# Nanobody design against a winged helix-turn-helix domain-containing protein from Hyphomicrobiales

Target sequence: MSNPRVAVDLPTNTVRIGEMSVQTTPTVAELIHCLAADAPQPVALDLLIARLAGWRKPMEAVTLRSHITAARKTIGPLGAEIVNIRAKGWYLKVPA

Starting nanobody, numbered sequentially along the chain: QVQLVESGGGLVQAGGSLRLSCAASGAFSSLEVMTWFRQAPGKEREFVAAVNRSGRYTTYLPSVKGRFTISRDNAKNTVYLQMSSLKPEDTAVYYCGGLRRSPYYGSTYYFYWGQGTQVTVSS

Predicted structure:
């Protein structure tokens, strides 16, 4: 089940956590949308790449990790974290 | 080299069900993740569902979670999307996709696409 305190509007690439929001890039918005949908279950690397790659050209694991870094920068001011669980992937953690 | 061919699309009334199939030829076993995407007229393509190689881990677009089920039959080189409680907003061309990891270039990932199958949900 998705966390009701998190909303991602993909047409505007806007992420809302509680009463705060931020616009970001399409890729980062999609990444956060994916993590929010499955939270607190981690999403594995290859599944994130599959979701983000869509129509896009080949993607390297380092590129995905760069998107994770950008996502952390985007939502950190809103009080959220992206937590890595070794061997399982990442999940979105939002403030209580 | 992998070829993906979707089938099972059609016209269905709202509230109805439909099962999409995606047959793979070539190196299906090299596909780490199988996916479904969809594209409605005038909109960007959107992710629908993915399943890993074992079939045990799945992830979904939130608006279809609980209504759609992706599954993978590795013995038949086939991926399915079982759609239920269909709504007019599910109307789109549905594309099967497959993700292959290249062992020669680290974790570089390549994506293969099918031609798509039309799903139309009438009110």
């Amino acid at each position: 089940m998705s966390n009701p305190r998190v909303a991602v509007d993909l047409p505007t690439n806007t992420v809302r956590i509680g009463e705060m929001s931020v616009q970001t890039t399409p890729t980062v918005a999609e990444l956060i949308h994916c993590l929010a949908a499955d939270a607190p279950q981690p999403v594995a690397l290859d599944l994130l790449i599959a979701r983000l790659a869509g129509w896009r050209k080949p993607m390297e694991a380092v590129t995905l990790r760069s998107h994770i870094t950008a996502a952390r920068k985007t939502i950190g001011p809103l009080g959220a974290e992206i937590v890595n669980i070794r061997a399982k992937g990442w999940y979105l953690k939002v403030p209580a | 080299q992998v070829q993906l061919v979707e089938s099972g699309g059609g016209l269905v009334q709202a509230g109805g069900s439909l099962r999409l199939s995606c047959a793979a030829s070539g190196a299906f076993s090299s596909l780490e993740v199988m996916t479904w995407f969809r594209q409605a007229p005038g909109k960007e393509r959107e992710f629908v569902a993915a399943v890993n190689r074992s079939g045990r881990y799945t992830t979904y677009l939130p608006s279809v979670k609980g209504r759609f089920t992706i599954s993978r039959d590795n013995a038949k080189n086939t991926v399915y999307l079982q759609m239920s409680s269909l709504k007019p907003e599910d109307t789109a061309v549905y594309y099967c996709g497959g993700l292959r990891r290249s062992p020669y270039y680290g974790s570089t990932y390549y994506f293969y696409w099918g031609q798509g199958t039309q799903v139309t949900v009438s009110s």

All structures are computed, and each mutation's effect comes from comparing predicted interfaces, not from measurement.

## Round 1

The variant with A to P at position 50 and T to D at position 59, both in CDR2, is predicted to bind less tightly than the starting baseline. P50 packs against target L47, which alanine only grazes. Binder T59 hydrogen-bonds to target D38, whereas D59 makes backbone hydrogen bonds with D38 and R51, and binder Y57 loses its contacts. An acid beside D38 may be unfavorable, but the two effects cannot be separated.

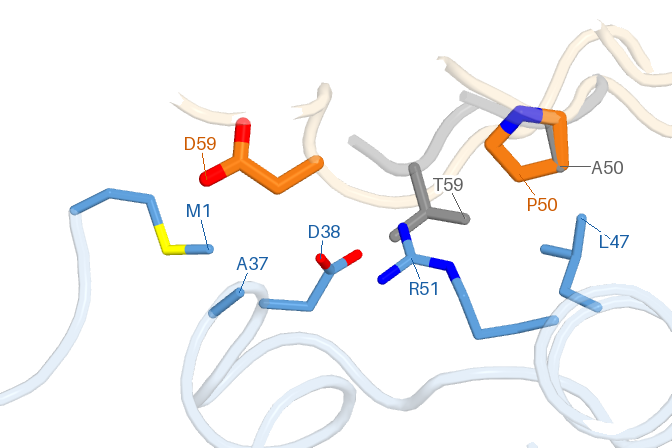
T to D at position 59 and A to P at position 50 near target D38, L47 and R51, with old side chains gray, new ones orange and target residues blue. Throughout, dashed lines are the polar contacts of just the one model drawn; some don't hold up in repeat predictions, and the text doesn't count them.

## Round 2

As a result of V to L at position 33, in CDR1, much predicted affinity is lost. Valine rests against target D46, L47 and A50, while the leucine variant cannot be placed reliably. The site probably has little room for a longer side chain.

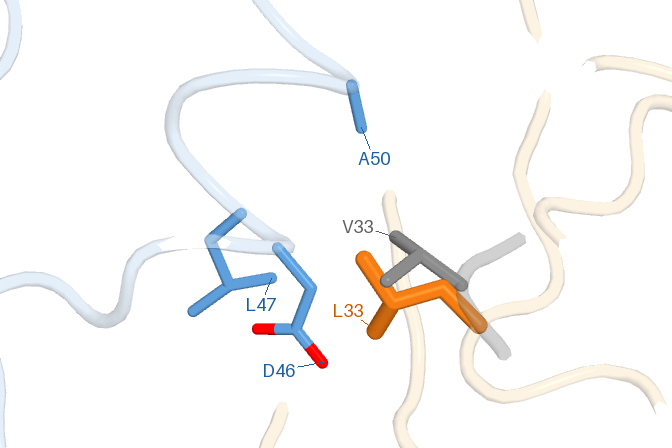
V to L at position 33, with target D46, L47 and A50.

## Round 3

What T to S at position 35, in CDR1, does to predicted binding is leave it essentially as is. Threonine only brushes target A50 and serine makes no lasting contact, so the missing methyl group seems to matter little. T35 stays.

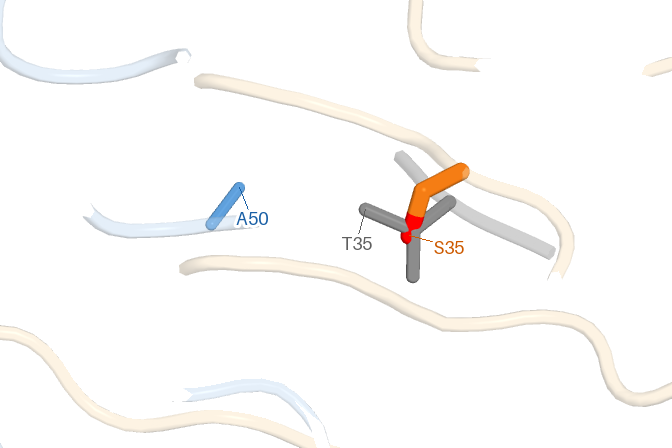
T to S at position 35, with target A50.

## Round 4

The variant with Y to R at position 109, in CDR3, is predicted to bind about as tightly as the baseline. Arginine keeps tyrosine's packing on target I49 but lacks its backbone hydrogen bond with M59. Binder R109 and R101 both form salt bridges with target D46, while binder K65 loses a hydrogen bond to target A37. The gains and losses apparently cancel, and Y109 stays.

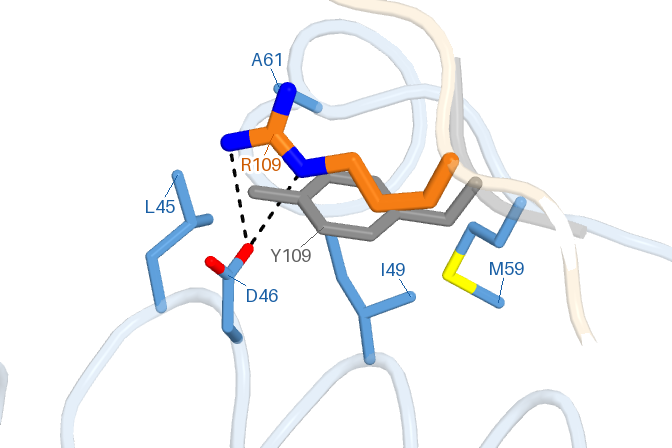
Y to R at position 109, with target D46, I49 and M59.

## Round 5

With V to Y at position 51 and T to R at position 59, both in CDR2, predicted affinity falls. Y51 loses valine's faint contact with target L47. R59 replaces the hydrogen bond to target D38 with a salt bridge, but binder Y57, P62 and K65 each give up a contact. The charge pair may not offset this disturbance, though either mutation could be responsible.

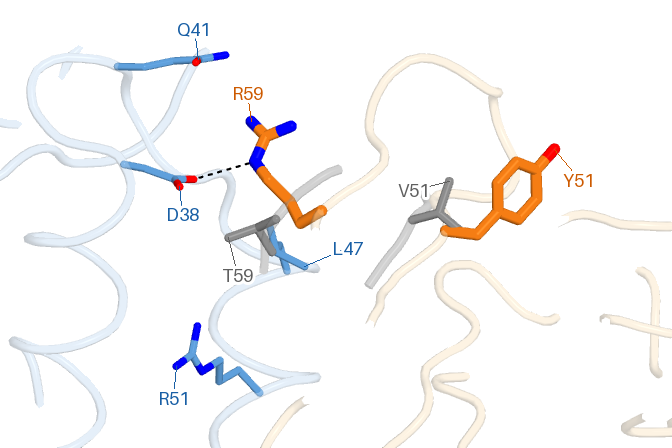
T to R at position 59 and V to Y at position 51, with target D38, L47 and R51.

## Round 6

What E to V at position 32, in CDR1, does to predicted binding is strengthen it. Glutamate puts a negative charge close to target D46. Valine packs against that residue instead, and binder Y109 gains a hydrogen bond to it. Relief of charge repulsion is the likely cause, and this variant becomes the baseline.

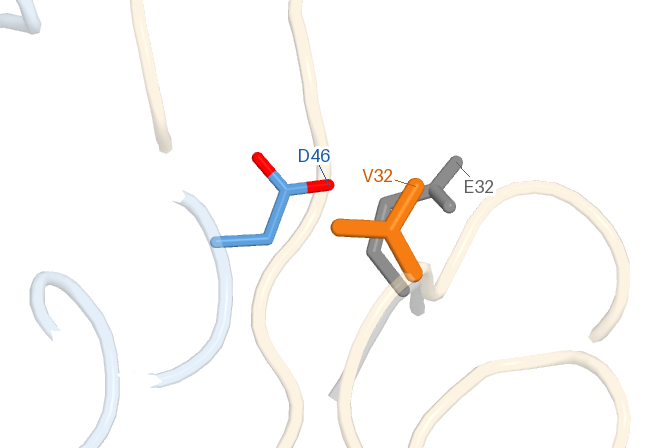
E to V at position 32, with target D46.

## Round 7

The variant with V to P at position 51 is predicted to bind far less tightly than the baseline. Valine scarcely reaches target L47, yet with proline no dependable complex emerges. So small a contact cannot explain the loss. V51 may instead support the structure of CDR2, which proline could distort.

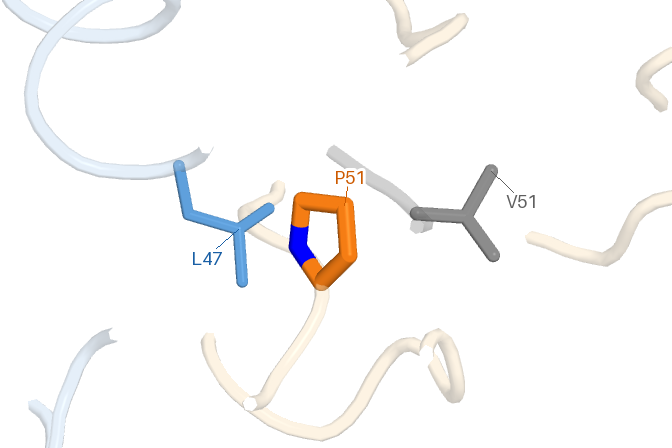
V to P at position 51, overlaid on the earlier design's pose, with target L47.

## Round 8

As a result of S to Y at position 107, in CDR3, predicted affinity is lost. Serine here only skims target E60 and A61, whereas tyrosine packs on A61 and forms a backbone hydrogen bond with it. However, binder L99 loses its packing on target D46. The bulky ring may shift the loop, but the contacts do not clearly explain the result.

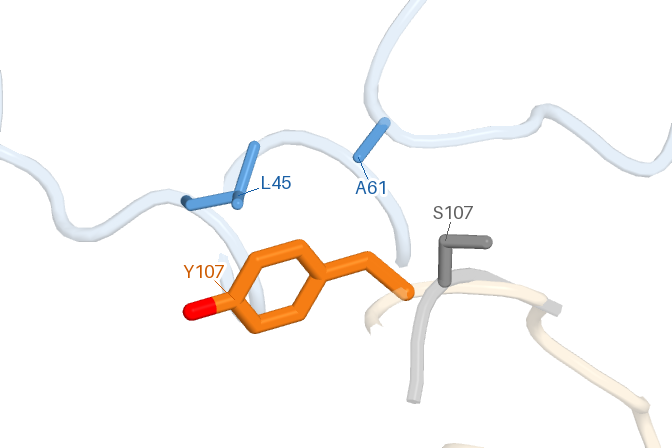
S to Y at position 107, with target L45 and A61.

## Round 9

What A to Q at position 50 does to predicted binding is weaken it. Glutamine goes beyond alanine's light touch, packing on target L47 and hydrogen-bonding to its backbone. Binder Y109 and Y110 gain contacts with target M59 and P58, respectively, but Y109 loses both its hydrogen bond and its packing with D46. The larger side chain may nudge the binder into a less favorable fit.

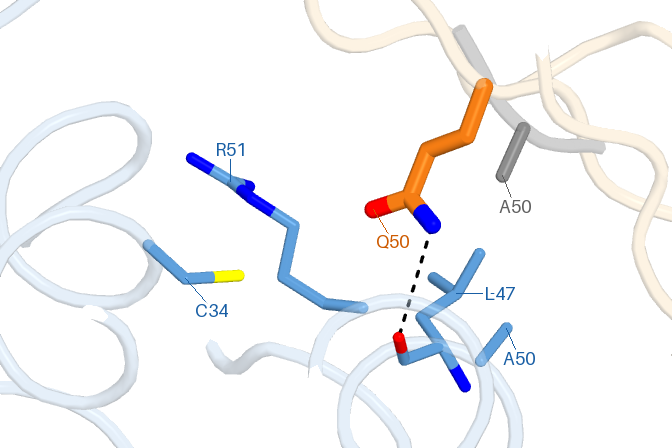
A to Q at position 50, with target L47, A50 and R51.

## Round 10

The variant with F to M at position 111, in CDR3, is predicted to bind more tightly than the baseline. Phenylalanine lies on target A50 and A53 in a helix, whereas methionine lies on P58 in the following loop. Binder W113 loses contact with target W55. The flexible side chain may settle more easily than the ring, although the contacts alone show no obvious advantage. M111 joins V32 in the baseline.

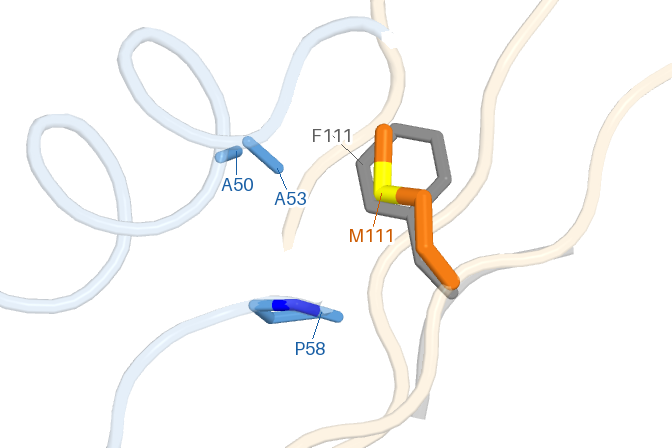
F to M at position 111, with target A50, A53 and P58.

## Round 11

With G to R at position 106, in CDR3, predicted affinity is neither gained nor lost to any real extent. Neither residue keeps a contact with the target, which probably explains the tolerance for a large, charged side chain. The baseline is unchanged.

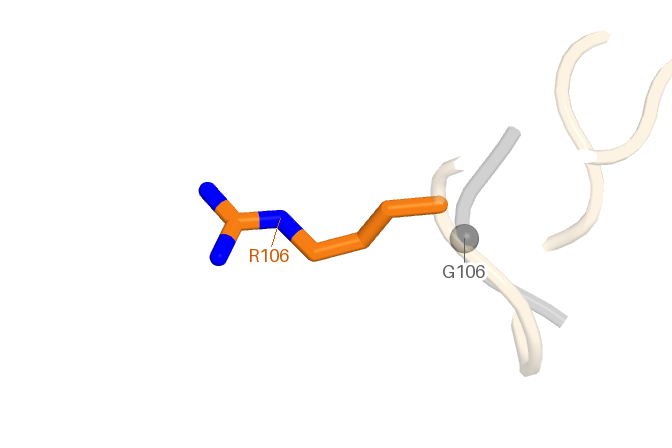
G to R at position 106, with no target residue close enough to draw.

## Round 12

What Y to T at position 109 does to predicted binding is weaken it. Tyrosine hydrogen-bonds to target D46 and packs on D46, I49 and P58, while threonine offers only a hydrogen bond to the M59 backbone. Binder T59 also loses a hydrogen bond to target R51. Since arginine is tolerated in round 4, the position seems to need enough length to reach D46 and I49.

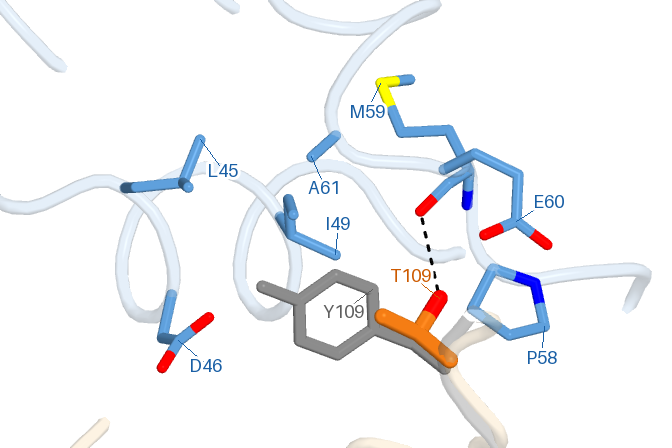
Y to T at position 109, with target D46, I49, P58 and M59.

## Round 13

The variant with A to T at position 50 and N to P at position 52, both in CDR2, is predicted to bind far less tightly than the baseline. Both original residues only graze target L47. Threonine does the same and proline packs against it, but binder T59 loses its hydrogen bonds to target D38 and R51. The loop may be reshaped, though neither mutation can be singled out.

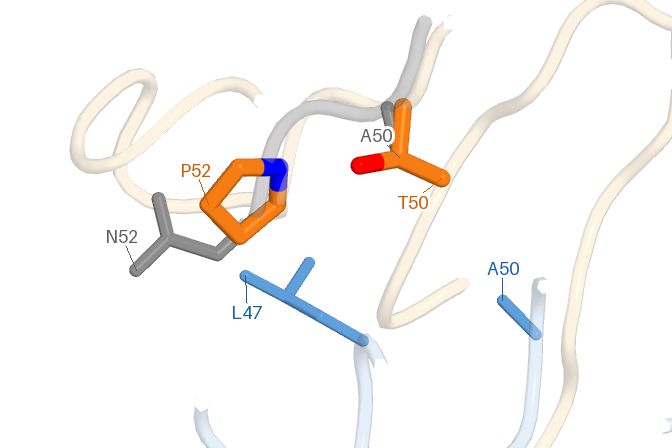
N to P at position 52 and A to T at position 50, with target L47 and A50.

## Round 14

As a result of T to I at position 59 and G to V at position 106, predicted affinity is gained. Isoleucine trades threonine's hydrogen bonds to target D38 and R51 for packing on D38, V43, L47 and R51, while binder F37 loses contact with R51. V106, like glycine, makes no stable contact. The broader nonpolar packing plausibly helps, but this round cannot apportion the gain. Both mutations enter the baseline.

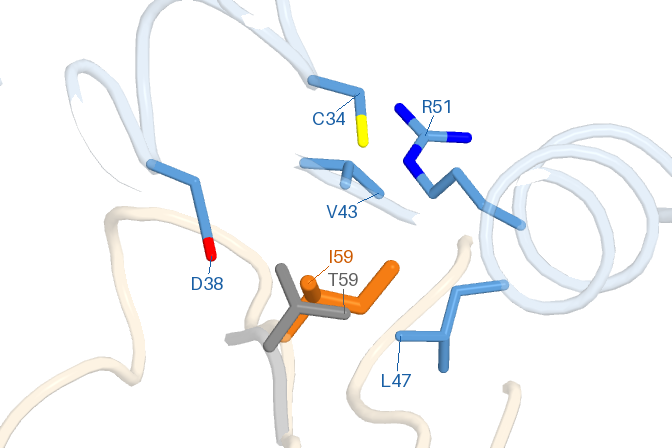
T to I at position 59, with target D38, V43, L47 and R51.

## Round 15

What I to D at position 59 does to predicted binding is weaken it greatly. Aspartate contacts target R51 and forms a salt bridge with it, but gives up the packing on D38, V43 and L47 and sits close to the like charge of D38. Repulsion and lost nonpolar contact probably outweigh the new charge pair.

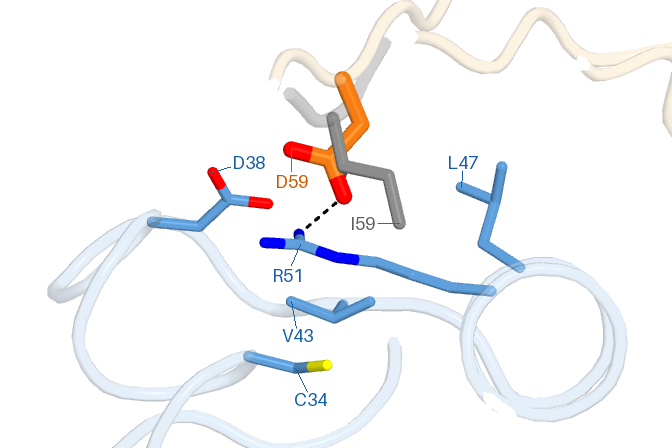
I to D at position 59, with target D38, V43, L47 and R51.

## Round 16

The variant with I to V at position 59 is predicted to bind less tightly than the baseline. Valine, one carbon smaller, retains the contact with target V43 but not those with D38, L47 and R51. Nonpolar character alone thus seems insufficient without isoleucine's reach.

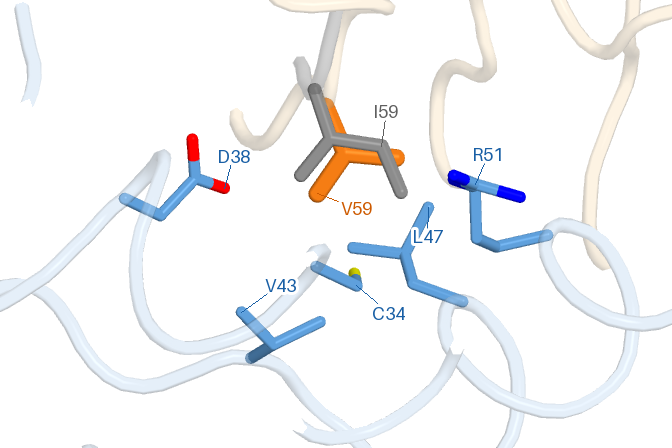
I to V at position 59, with target D38, V43, L47 and R51.

## Round 17

With S to D at position 107, predicted affinity stays about level. In this baseline serine packs on target A61 and shares a backbone hydrogen bond with it, and aspartate does both too. A main-chain interaction can plausibly accommodate either small side chain. S107 stays.

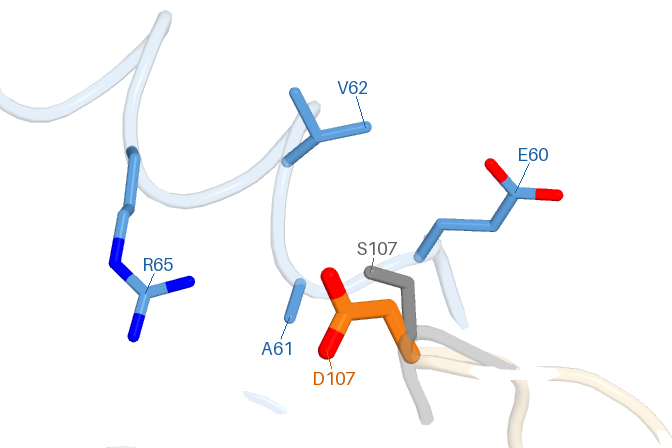
S to D at position 107, with target E60, A61, V62 and R65.

## Final design

The best design is the round 14 variant, carrying E to V at position 32, T to I at position 59, G to V at position 106 and F to M at position 111. Its interface is modelled with confidence, and it is predicted to bind far more tightly than the starting nanobody.

Final sequence: QVQLVESGGGLVQAGGSLRLSCAASGAFSSLVVMTWFRQAPGKEREFVAAVNRSGRYTIYLPSVKGRFTISRDNAKNTVYLQMSSLKPEDTAVYYCGGLRRSPYYVSTYYMYWGQGTQVTVSS

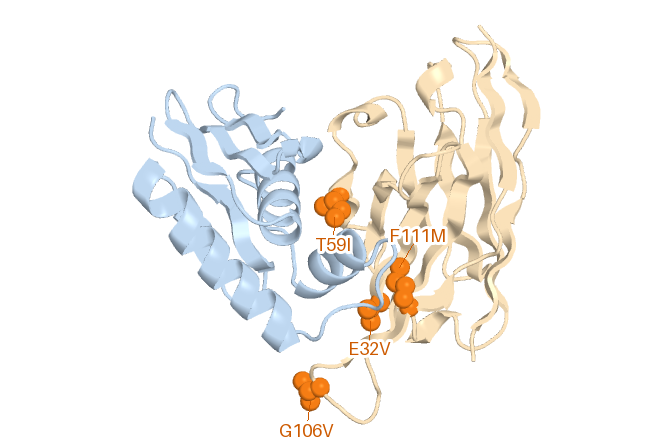
The final complex, with the target pale blue, the binder pale orange and the side chains that differ from the start as orange spheres.

## What the predictions favor

The predictions favor close packing on the target helix bearing D46, L47, I49, A50 and R51. Around target D46, they favor valines at binder positions 32 and 33 and a long hydrogen-bonding side chain at 109, with binder L99 adding packing and R101 a salt bridge. At binder position 59, isoleucine fits best among the residues tried, spanning target D38, V43, L47 and R51.

Along the adjoining target loop, methionine at binder position 111, resting on P58, is preferred to phenylalanine, and framework residues cover target G54 and W55. Small side chains suit binder position 107 beside target A61, while position 106 appears permissive.

The predictions disfavor acids at binder positions 32 and 59, which face target aspartates, as well as extra bulk at 33 or 107 and a short residue at 109. Binder positions 50 to 52 seem best left alone, since every variant altering them is predicted to bind more weakly, although several carry a second mutation.